# A minibinder on the strand edge and helix of a KEOPS subunit

The surface covered by the binder had two neighbouring parts: the exposed edge of a β-strand, and a helix lined largely with nonpolar side chains. Both belonged to an archaeal subunit of the KEOPS complex, possibly represented here by a single domain.

Target sequence: MPEYSAEIRIFFSSEEEAEIALKAVSLELGQEFERNSKSSAGVEGSSVLLKVVAENATALKASVNSYLKLIGLTYDILGGNSYG

Starting minibinder, 93 residues: QFLKEIKFDEKDLGPFGLAAVVAEELIKVLKQPYPFTPPNKLKLRLEDGDKEFEFFIEQSIDEDGNLELRFKKFVNGRLIIEIKLKKKKKKNN

Computed backbone of the complex, before any changes:
């Protein structure tokens, strides 16, 4: 049974931007090794919500890092500024 | 200080790089057999050019006794990203 979980919510300027980001994340998520974790993604208003459940902390860390990279690239493309 | 002990290289981090570094450190906290002593809160404010950043890190125990860690990042007062991390307690049998 999963013992670790993460909920990541990213706030965009509009529902349209959030939906674009969701599509990009969904395409990239299928290319990861998800042996020890399971993920889902959705849009709520103008935000994207990512949920991860993982068997151990190492798997959770890997998934969270990957999702933040993916969402960060998408956020930047949609006109969000880098902010360190 | 927690954030002072984390190495930062902003040129290598990307738009959510600090969030990723903080999340990694918070996941290390979740691994520990015991959570921190009672809820800790950390607020950090930074300025970079014309932008003002606020970071909140919060530890709490939910109603089921599970450790919950929360990270929020604001830019100019707007919430940009929220990460909630949880470890489910092992059942006793």
């Amino acid at each position: 049974m999963p013992e670790y979980s993460a909920e990541i919510r990213i706030f965009f300027s509009s529902e349209e931007e959030a939906e674009i980001a969701l599509k990009a994340v969904s395409l990239e998520l299928g290319q990861e090794f998800e042996r020890n974790s399971k993920s889902s993604a959705g849009v709520e208003g103008s935000s994207v919500l990512l949920k991860v459940v993982a068997e151990n902390a190492t798997a959770l860390k890997a998934s969270v890092n990957s999702y933040l990279k993916l969402i960060g690239l998408t956020y930047d493309i949609l006109g969000g500024n880098s902010y360190g | 200080q927690f954030l002072k002990e984390i190495k930062f290289d902003e040129k290598d981090l990307g738009p959510f790089g600090l969030a990723a570094v903080v999340a990694e450190e918070l996941i290390k906290v979740l691994k520990q057999p015991y959570p921190f002593t009672p809820p800790n809160k950390l607020k950090l404010r930074l300025e970079d050019g014309d932008k003002e950043f606020e970071f909140f890190i919060e530890q709490s125990i939910d109603e089921d006794g599970n450790l919950e860690l929360r990270f929020k990042k604001f830019v100019n007062g707007r919430l940009i990203i929220e990460i909630k991390l949880k470890k489910k307690k092992k059942k006793n049998n």

The binder's fifth strand paired with the target's strand from Glu3 to Phe11, while its first helix lay against the target's helix between Ala57 and Tyr75. All structures and effects were computed, not measured, with each effect drawn from a comparison of predicted interfaces. Every step mutated the best binder so far, called the reference, and was judged against it.

## The helix face and the paired strand

Step 1, Ala20→Lys, left predicted binding about the same. In the binder's helix, the alanine had rested against the target's Leu68. The longer lysine lay against the target's Asn65 instead, and the binder's Glu24 also picked up packing and a hydrogen bond with that asparagine. Trading a nonpolar contact for a more polar arrangement seemed to break even, and the starting design remained the reference.

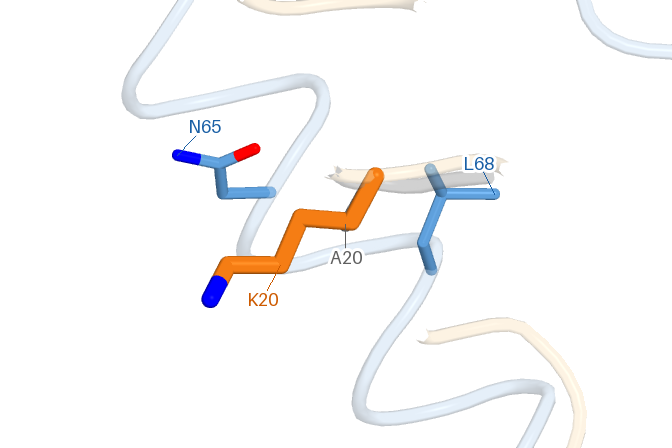
Ala20→Lys is shown near the target's Asn65 and Leu68, with the old side chain gray, the new one orange and target residues blue. In every panel, a dashed line is a polar contact in that particular model; a bond that most other predictions lack is treated as absent in the text.

Step 2, Ile81→Tyr + Lys86→His, was predicted to weaken binding greatly. Both positions lay on the binder's pairing strand. Ile81 had packed against the target's Ile8 and Ile10, whereas tyrosine kept only Ile10, and the binder's Pro15 lost touch with the target's Gly72. His86 preserved the backbone hydrogen bond to the target's Ser5. A poorly fitting ring at 81 was a plausible cause, though the mutations were not separated. Neither was kept.

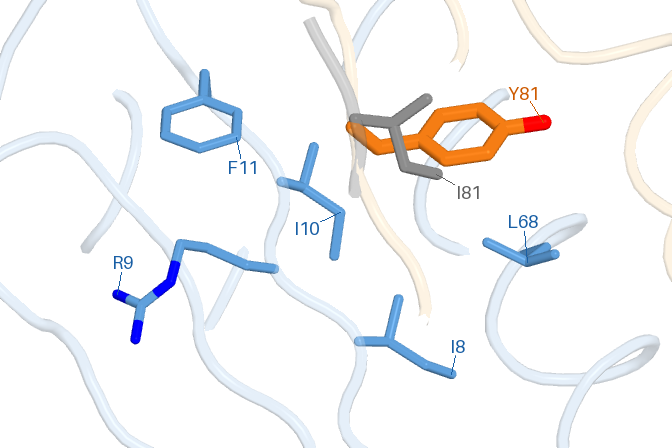
Ile81→Tyr is shown with the target's Ile8, Arg9, Ile10, Phe11 and Leu68.

In step 3, Glu47→Ile + Ile80→Leu was predicted to strengthen binding, and the pair entered the reference. Position 47, on the binder's second strand, had no steady target contact before or after. Leu80 did what isoleucine had done, hydrogen bonding through its backbone to the target's Phe11 and packing against Tyr75. The binder's Leu30 meanwhile eased away from the target's Tyr4. These contacts did not explain the gain. Isoleucine favors strands and might have steadied the fold at 47, but neither mutation could be credited individually.

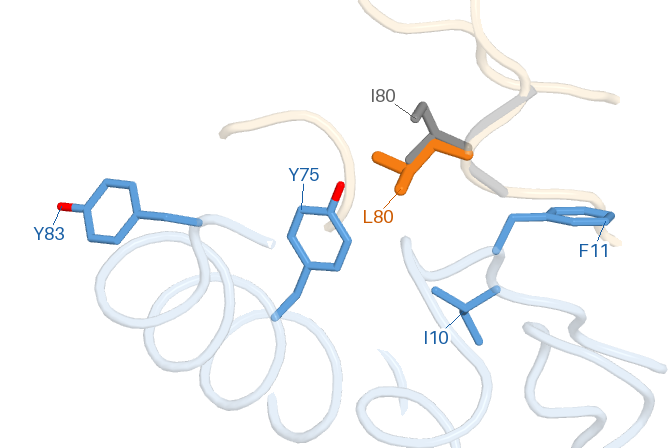
Ile80→Leu is shown with the target's Ile10, Phe11, Tyr75 and Tyr83.

## Along the binder's helix

Leu30→Val, in step 4, weakened predicted binding and was dropped. The leucine had only grazed the target's Tyr4, while valine packed against it, so the added contact did not account for the result. Valine branches close to the backbone and suits helices less well than leucine, which may have outweighed the closer approach.

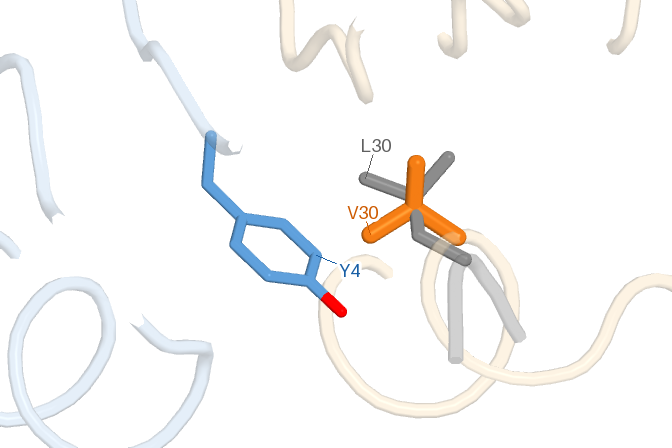
Leu30→Val is shown beside the target's Tyr4.

Step 5, Phe16→Tyr, was also predicted to weaken binding. The binder's phenylalanine had bridged the target's strand and helix, touching Ile10, Leu68, Ile71, Gly72 and Tyr75. Tyrosine kept most of these but lost Leu68. The binder's Leu80 also came off the target's Tyr75, although Leu30 regained Tyr4. A hydroxyl needs room and a hydrogen-bonding partner, and this largely nonpolar site probably accommodated it poorly. Phenylalanine stayed.

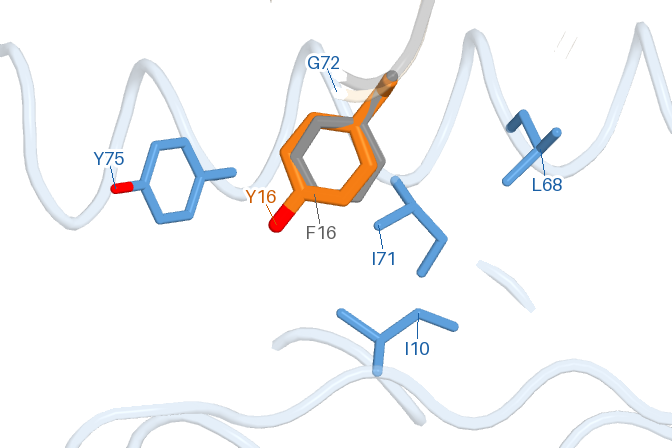
Phe16→Tyr is shown among the target's Ile10, Leu68, Ile71, Gly72 and Tyr75.

With Pro15→Ile in step 6, predicted binding hardly changed. The binder's proline had touched the target's Gly72 and Asp76 in the starting design, but it had no steady contact in the current reference, and isoleucine found none either. Leu30 again settled against the target's Tyr4, without evident benefit. The reference was unchanged.

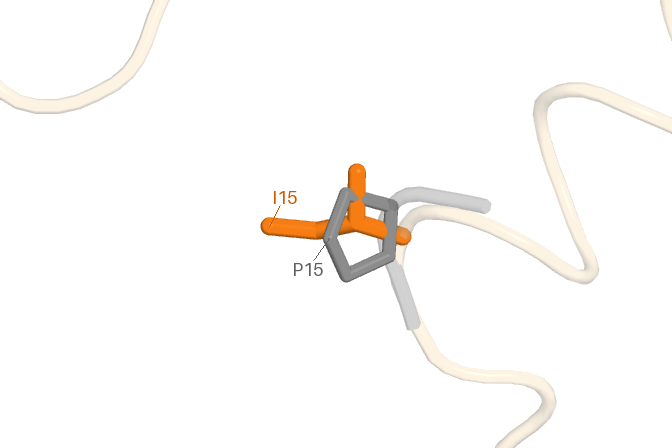
Pro15→Ile is shown with no target residue near enough to be drawn.

## The strand's side chains and the helix beside them

Step 7, Ile83→Arg + Lys84→Tyr, was predicted to weaken binding severely and was discarded. The binder's Ile83 had packed against the target's Ile8 and Leu68. Its neighbour Lys84 had met the target's Glu7 through a backbone hydrogen bond, packing and a salt bridge. The variant could not be placed with confidence, so its contacts were unknown. Putting a charge into a nonpolar site and removing a favorable charge pair could each have contributed.

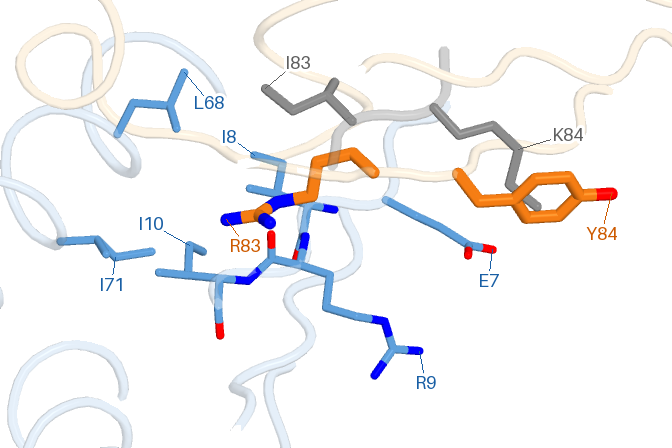
Ile83→Arg + Lys84→Tyr is shown laid onto the earlier design's pose, near the target's Glu7, Ile8, Ile10 and Leu68.

For step 8, Ile81→Tyr + Lys90→Tyr, the prediction was again much weaker binding, and the reference stood. The binder's Ile81 now only brushed the target's Arg9 and Phe11. Tyr81 packed against Ile10, and Leu30 regained the target's Tyr4, while loop position 90 had no steady contact in either form. The contacts gave no clear cause. Tyr81 was shared with step 2, however, which strengthened the suspicion against it without isolating it.

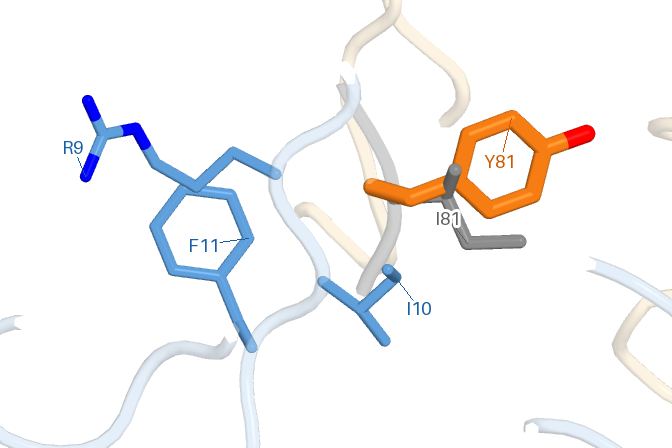
Ile81→Tyr is shown beside the target's Arg9, Ile10 and Phe11.

Step 9 changed that position alone: Ile81→Asp sharply weakened predicted binding and was not kept. The isoleucine's light contacts with the target's Arg9 and Phe11 gave way to a complex with no reliable pose. Aspartate is charged and a poor strand former. Together with the tyrosine variants, this suggested that position 81 needed a compact nonpolar side chain, perhaps to support the pairing strand itself.

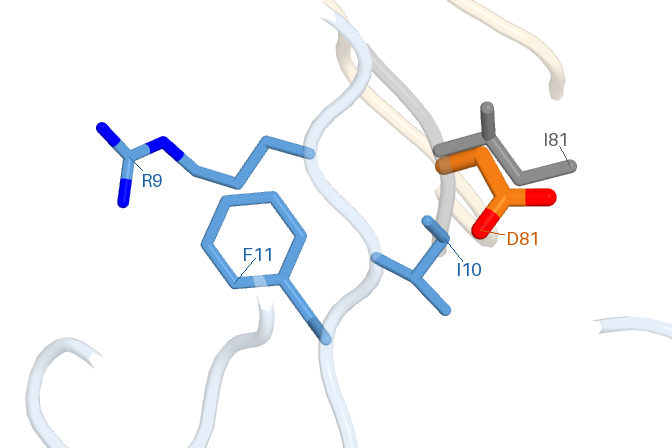
Ile81→Asp is shown laid onto the earlier design's pose, beside the target's Arg9, Ile10 and Phe11.

Ile27→Val + Ile83→Gly, step 10, brought a large predicted weakening and was set aside. On the binder's helix, Val27 kept the target's Ala57 and Lys61 but no longer reached Leu60. On the strand, Gly83 gave up the packing against Ile8 and Leu68 and merely skimmed Glu7 and Ile8. The salt bridge from the binder's Lys84 to the target's Glu7 also disappeared. The binder's Ala19, Leu30 and Phe71 gained contacts with the target's Leu68, Tyr4 and Ile8, respectively, but apparently could not compensate. Both mutations removed nonpolar bulk, and their shares of the loss were unknown.

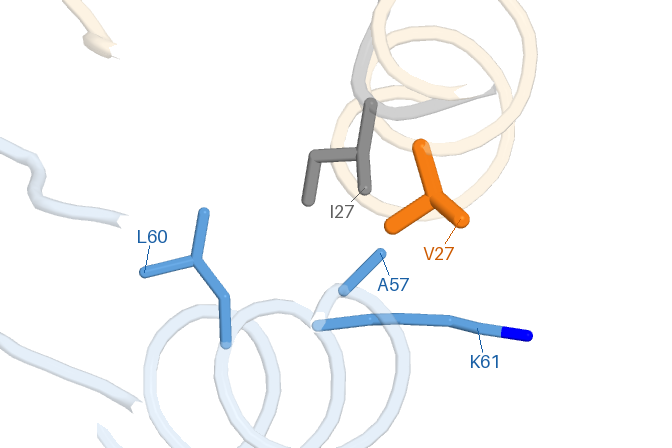
Ile27→Val is shown against the target's Ala57, Leu60 and Lys61.

## Behind the interface and between the helices

Step 11, Leu46→Ile, was predicted to strengthen binding and was carried forward into the reference. Neither side chain made steady contact with the target from this position on the binder's second strand, so the contacts offered no explanation. Isoleucine's preference for strands, or a better fit within the binder, may have helped indirectly.

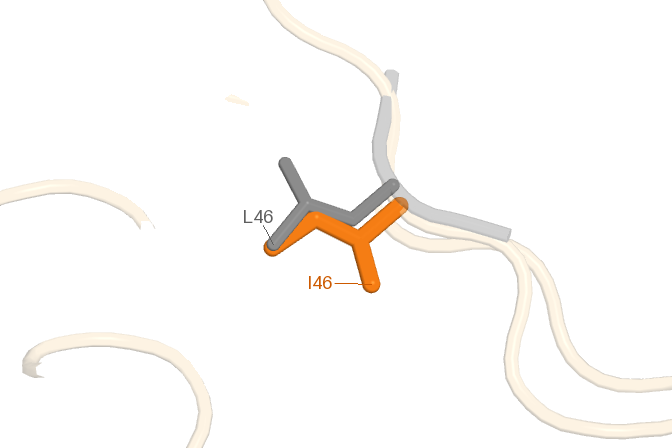
Leu46→Ile is shown with no target residue within drawing range.

In step 12, Ile27→Ala weakened predicted binding drastically. The isoleucine had packed against the target's Ala57, Leu60 and Lys61, and alanine held none of them. The pose shifted, and the binder's Phe16 lost the target's Ile10, Ile71 and Gly72, while Leu80 picked up the target's Tyr83. Because one shortened side chain disturbed packing far along the helix, Ile27 appeared to anchor that helix. It was retained.

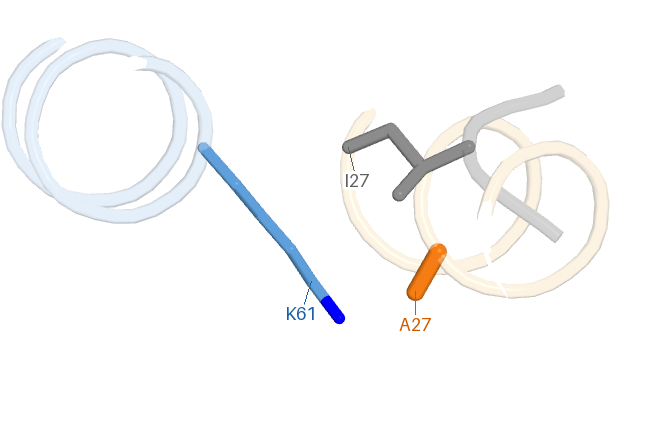
Ile27→Ala is shown near the target's Lys61, with the old binder laid onto the new pose.

Much weaker binding was predicted for Ala19→Asn in step 13, and alanine stayed. Both residues made only glancing contact with the target's Leu68, so the contacts did not explain the loss. Asparagine is larger, polar and less suited to a helix, any of which could have been costly beside a nonpolar surface.

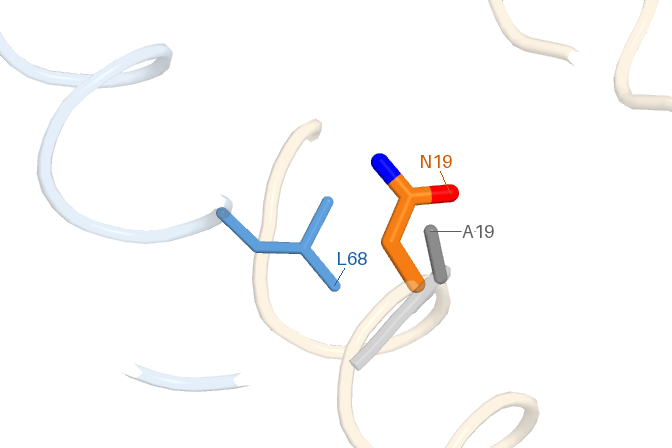
Ala19→Asn is shown beside the target's Leu68.

Step 14, Ala23→Leu, made little difference to predicted binding. The binder's alanine had scarcely reached the target's Val64, whereas leucine packed against it. The binder's Lys87 also gained packing and a salt bridge with the target's Glu3. There seemed to be room for leucine, but the added contacts brought no clear advantage and the mutation was not adopted.

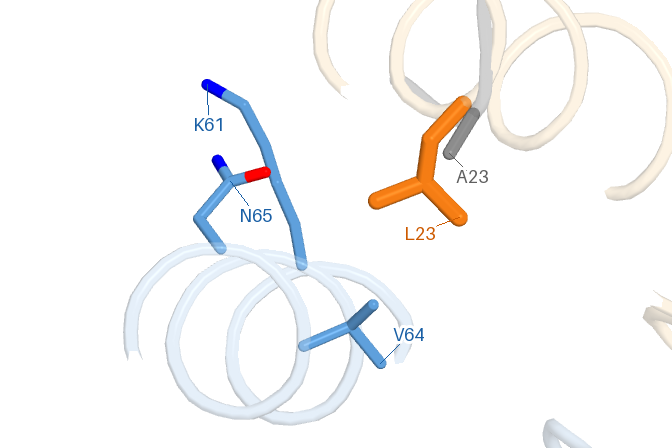
Ala23→Leu is shown with the target's Lys61, Val64 and Asn65.

Ala20→Arg + Lys51→Leu was predicted to weaken binding in step 15, leaving the reference in place. Ala20 had lightly touched the target's Asn65 and Leu68, and arginine packed against Leu68 and Lys69. The binder's Ile81 regained the target's Ile8 and Ile10, while position 51, on the third strand, stayed without steady contact. Repulsion between arginine and the target's Lys69 was possible, since the tolerated lysine of step 1 had lain against Asn65 instead. An indirect effect of Leu51 could not be excluded.

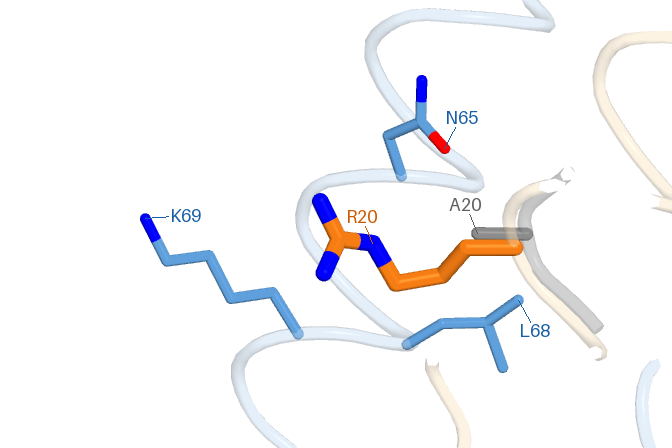
Ala20→Arg is shown with the target's Asn65, Leu68 and Lys69.

## The strand edge and the helix's alanines

Step 16, Glu82→Val, left predicted binding essentially unchanged and was not carried forward. Both residues made the same backbone hydrogen bond to the target's Arg9. Strand pairing uses main-chain atoms, which probably explained why the binder could exchange an acidic side chain for a nonpolar one here.

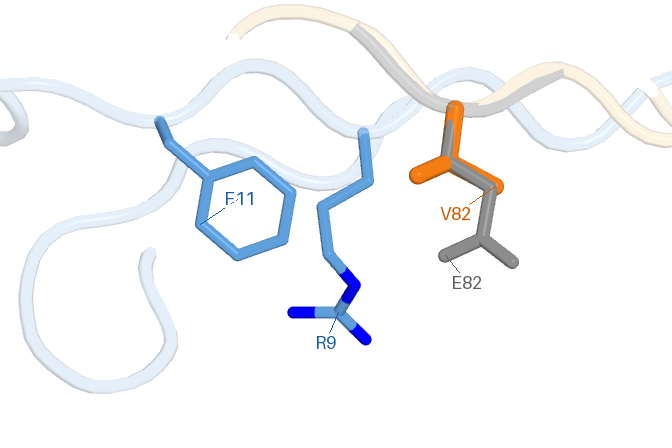
Glu82→Val is shown beside the target's Arg9 and Phe11.

Leu80→Ala, in step 17, likewise had little predicted effect on binding, and leucine remained. Alanine lost the packing against the target's Tyr75 but kept the backbone hydrogen bond to Phe11. This suggested that the side chain at 80 contributed little, and cautioned against assigning the gain of step 3 to leucine.

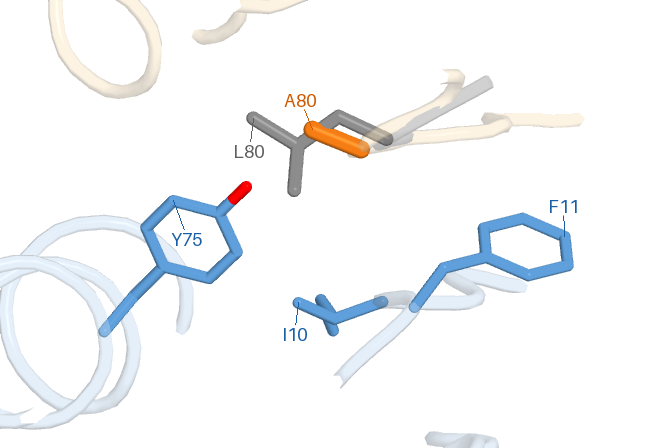
Leu80→Ala is shown with the target's Ile10, Phe11 and Tyr75.

In step 18, Ala20→Arg + Ala23→Leu was predicted to weaken binding greatly and was rejected. Where the alanines had made only faint contacts, Arg20 packed against the target's Leu68 and Lys69, and Leu23 against Val64 and Asn65. The binder's Ile27, however, lost the target's Ala57, and its Ile83 lost Leu68. Leu23 alone had been tolerated, so arginine or the combination was implicated. Large side chains on adjacent helical turns may have pushed the surfaces out of fit.

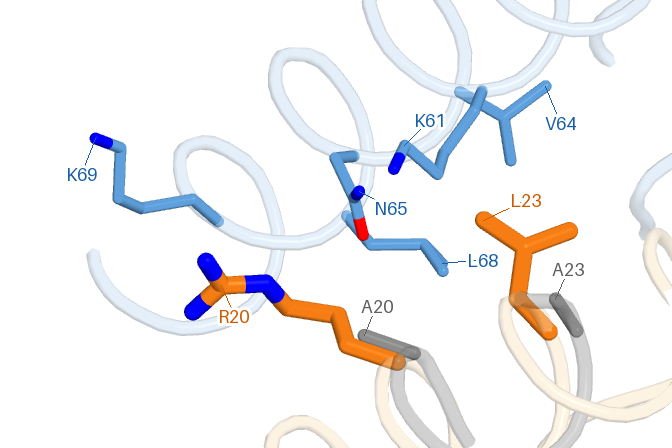
Ala20→Arg + Ala23→Leu is shown with the target's Lys61, Val64, Asn65, Leu68 and Lys69.

## The complete interface

The best design was the reference from step 11, carrying Leu46→Ile + Glu47→Ile + Ile80→Leu. Its interface was modelled with confidence, and it was predicted to bind far more strongly than the starting design.

Final sequence: QFLKEIKFDEKDLGPFGLAAVVAEELIKVLKQPYPFTPPNKLKLRIIDGDKEFEFFIEQSIDEDGNLELRFKKFVNGRLLIEIKLKKKKKKNN

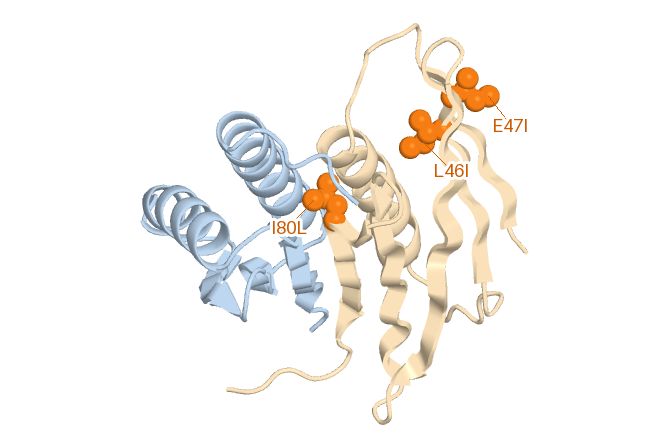
The whole final complex is shown with the target pale blue, the binder pale orange and the side chains that differ from the start as orange spheres.

## What this target wants from a binder

The predictions favored a paired strand backed by a closely fitted helix. Binder positions 80, 82, 84, 86 and 88 supplied backbone hydrogen bonds to the target's Phe11, Arg9, Glu7, Ser5 and Glu3, and the side chains at 80 and 82 tolerated change. The binder's Glu24 and Lys84 formed salt bridges with the target's Lys61 and Glu7, though neither was tested alone.

Nonpolar packing appeared to carry the rest. The favored binder had phenylalanine at 16 between the target's strand and helix, isoleucine at 27 against Ala57, Leu60 and Lys61, and isoleucine at 83 against Ile8 and Leu68. It also kept isoleucine at 81, alanine at 19 and leucine at 30. Away from the target, isoleucine was favored at 46 and, as part of a pair, at 47.

The predictions argued against a hydroxyl at 16, asparagine at 19, alanine at 27, valine at 30 and aspartate at 81. With less certainty, since these came only in pairs, they discouraged tyrosine at 81, arginine or glycine at 83, and arginine at 20, especially beside leucine at 23. Added contacts alone were a poor guide to predicted binding.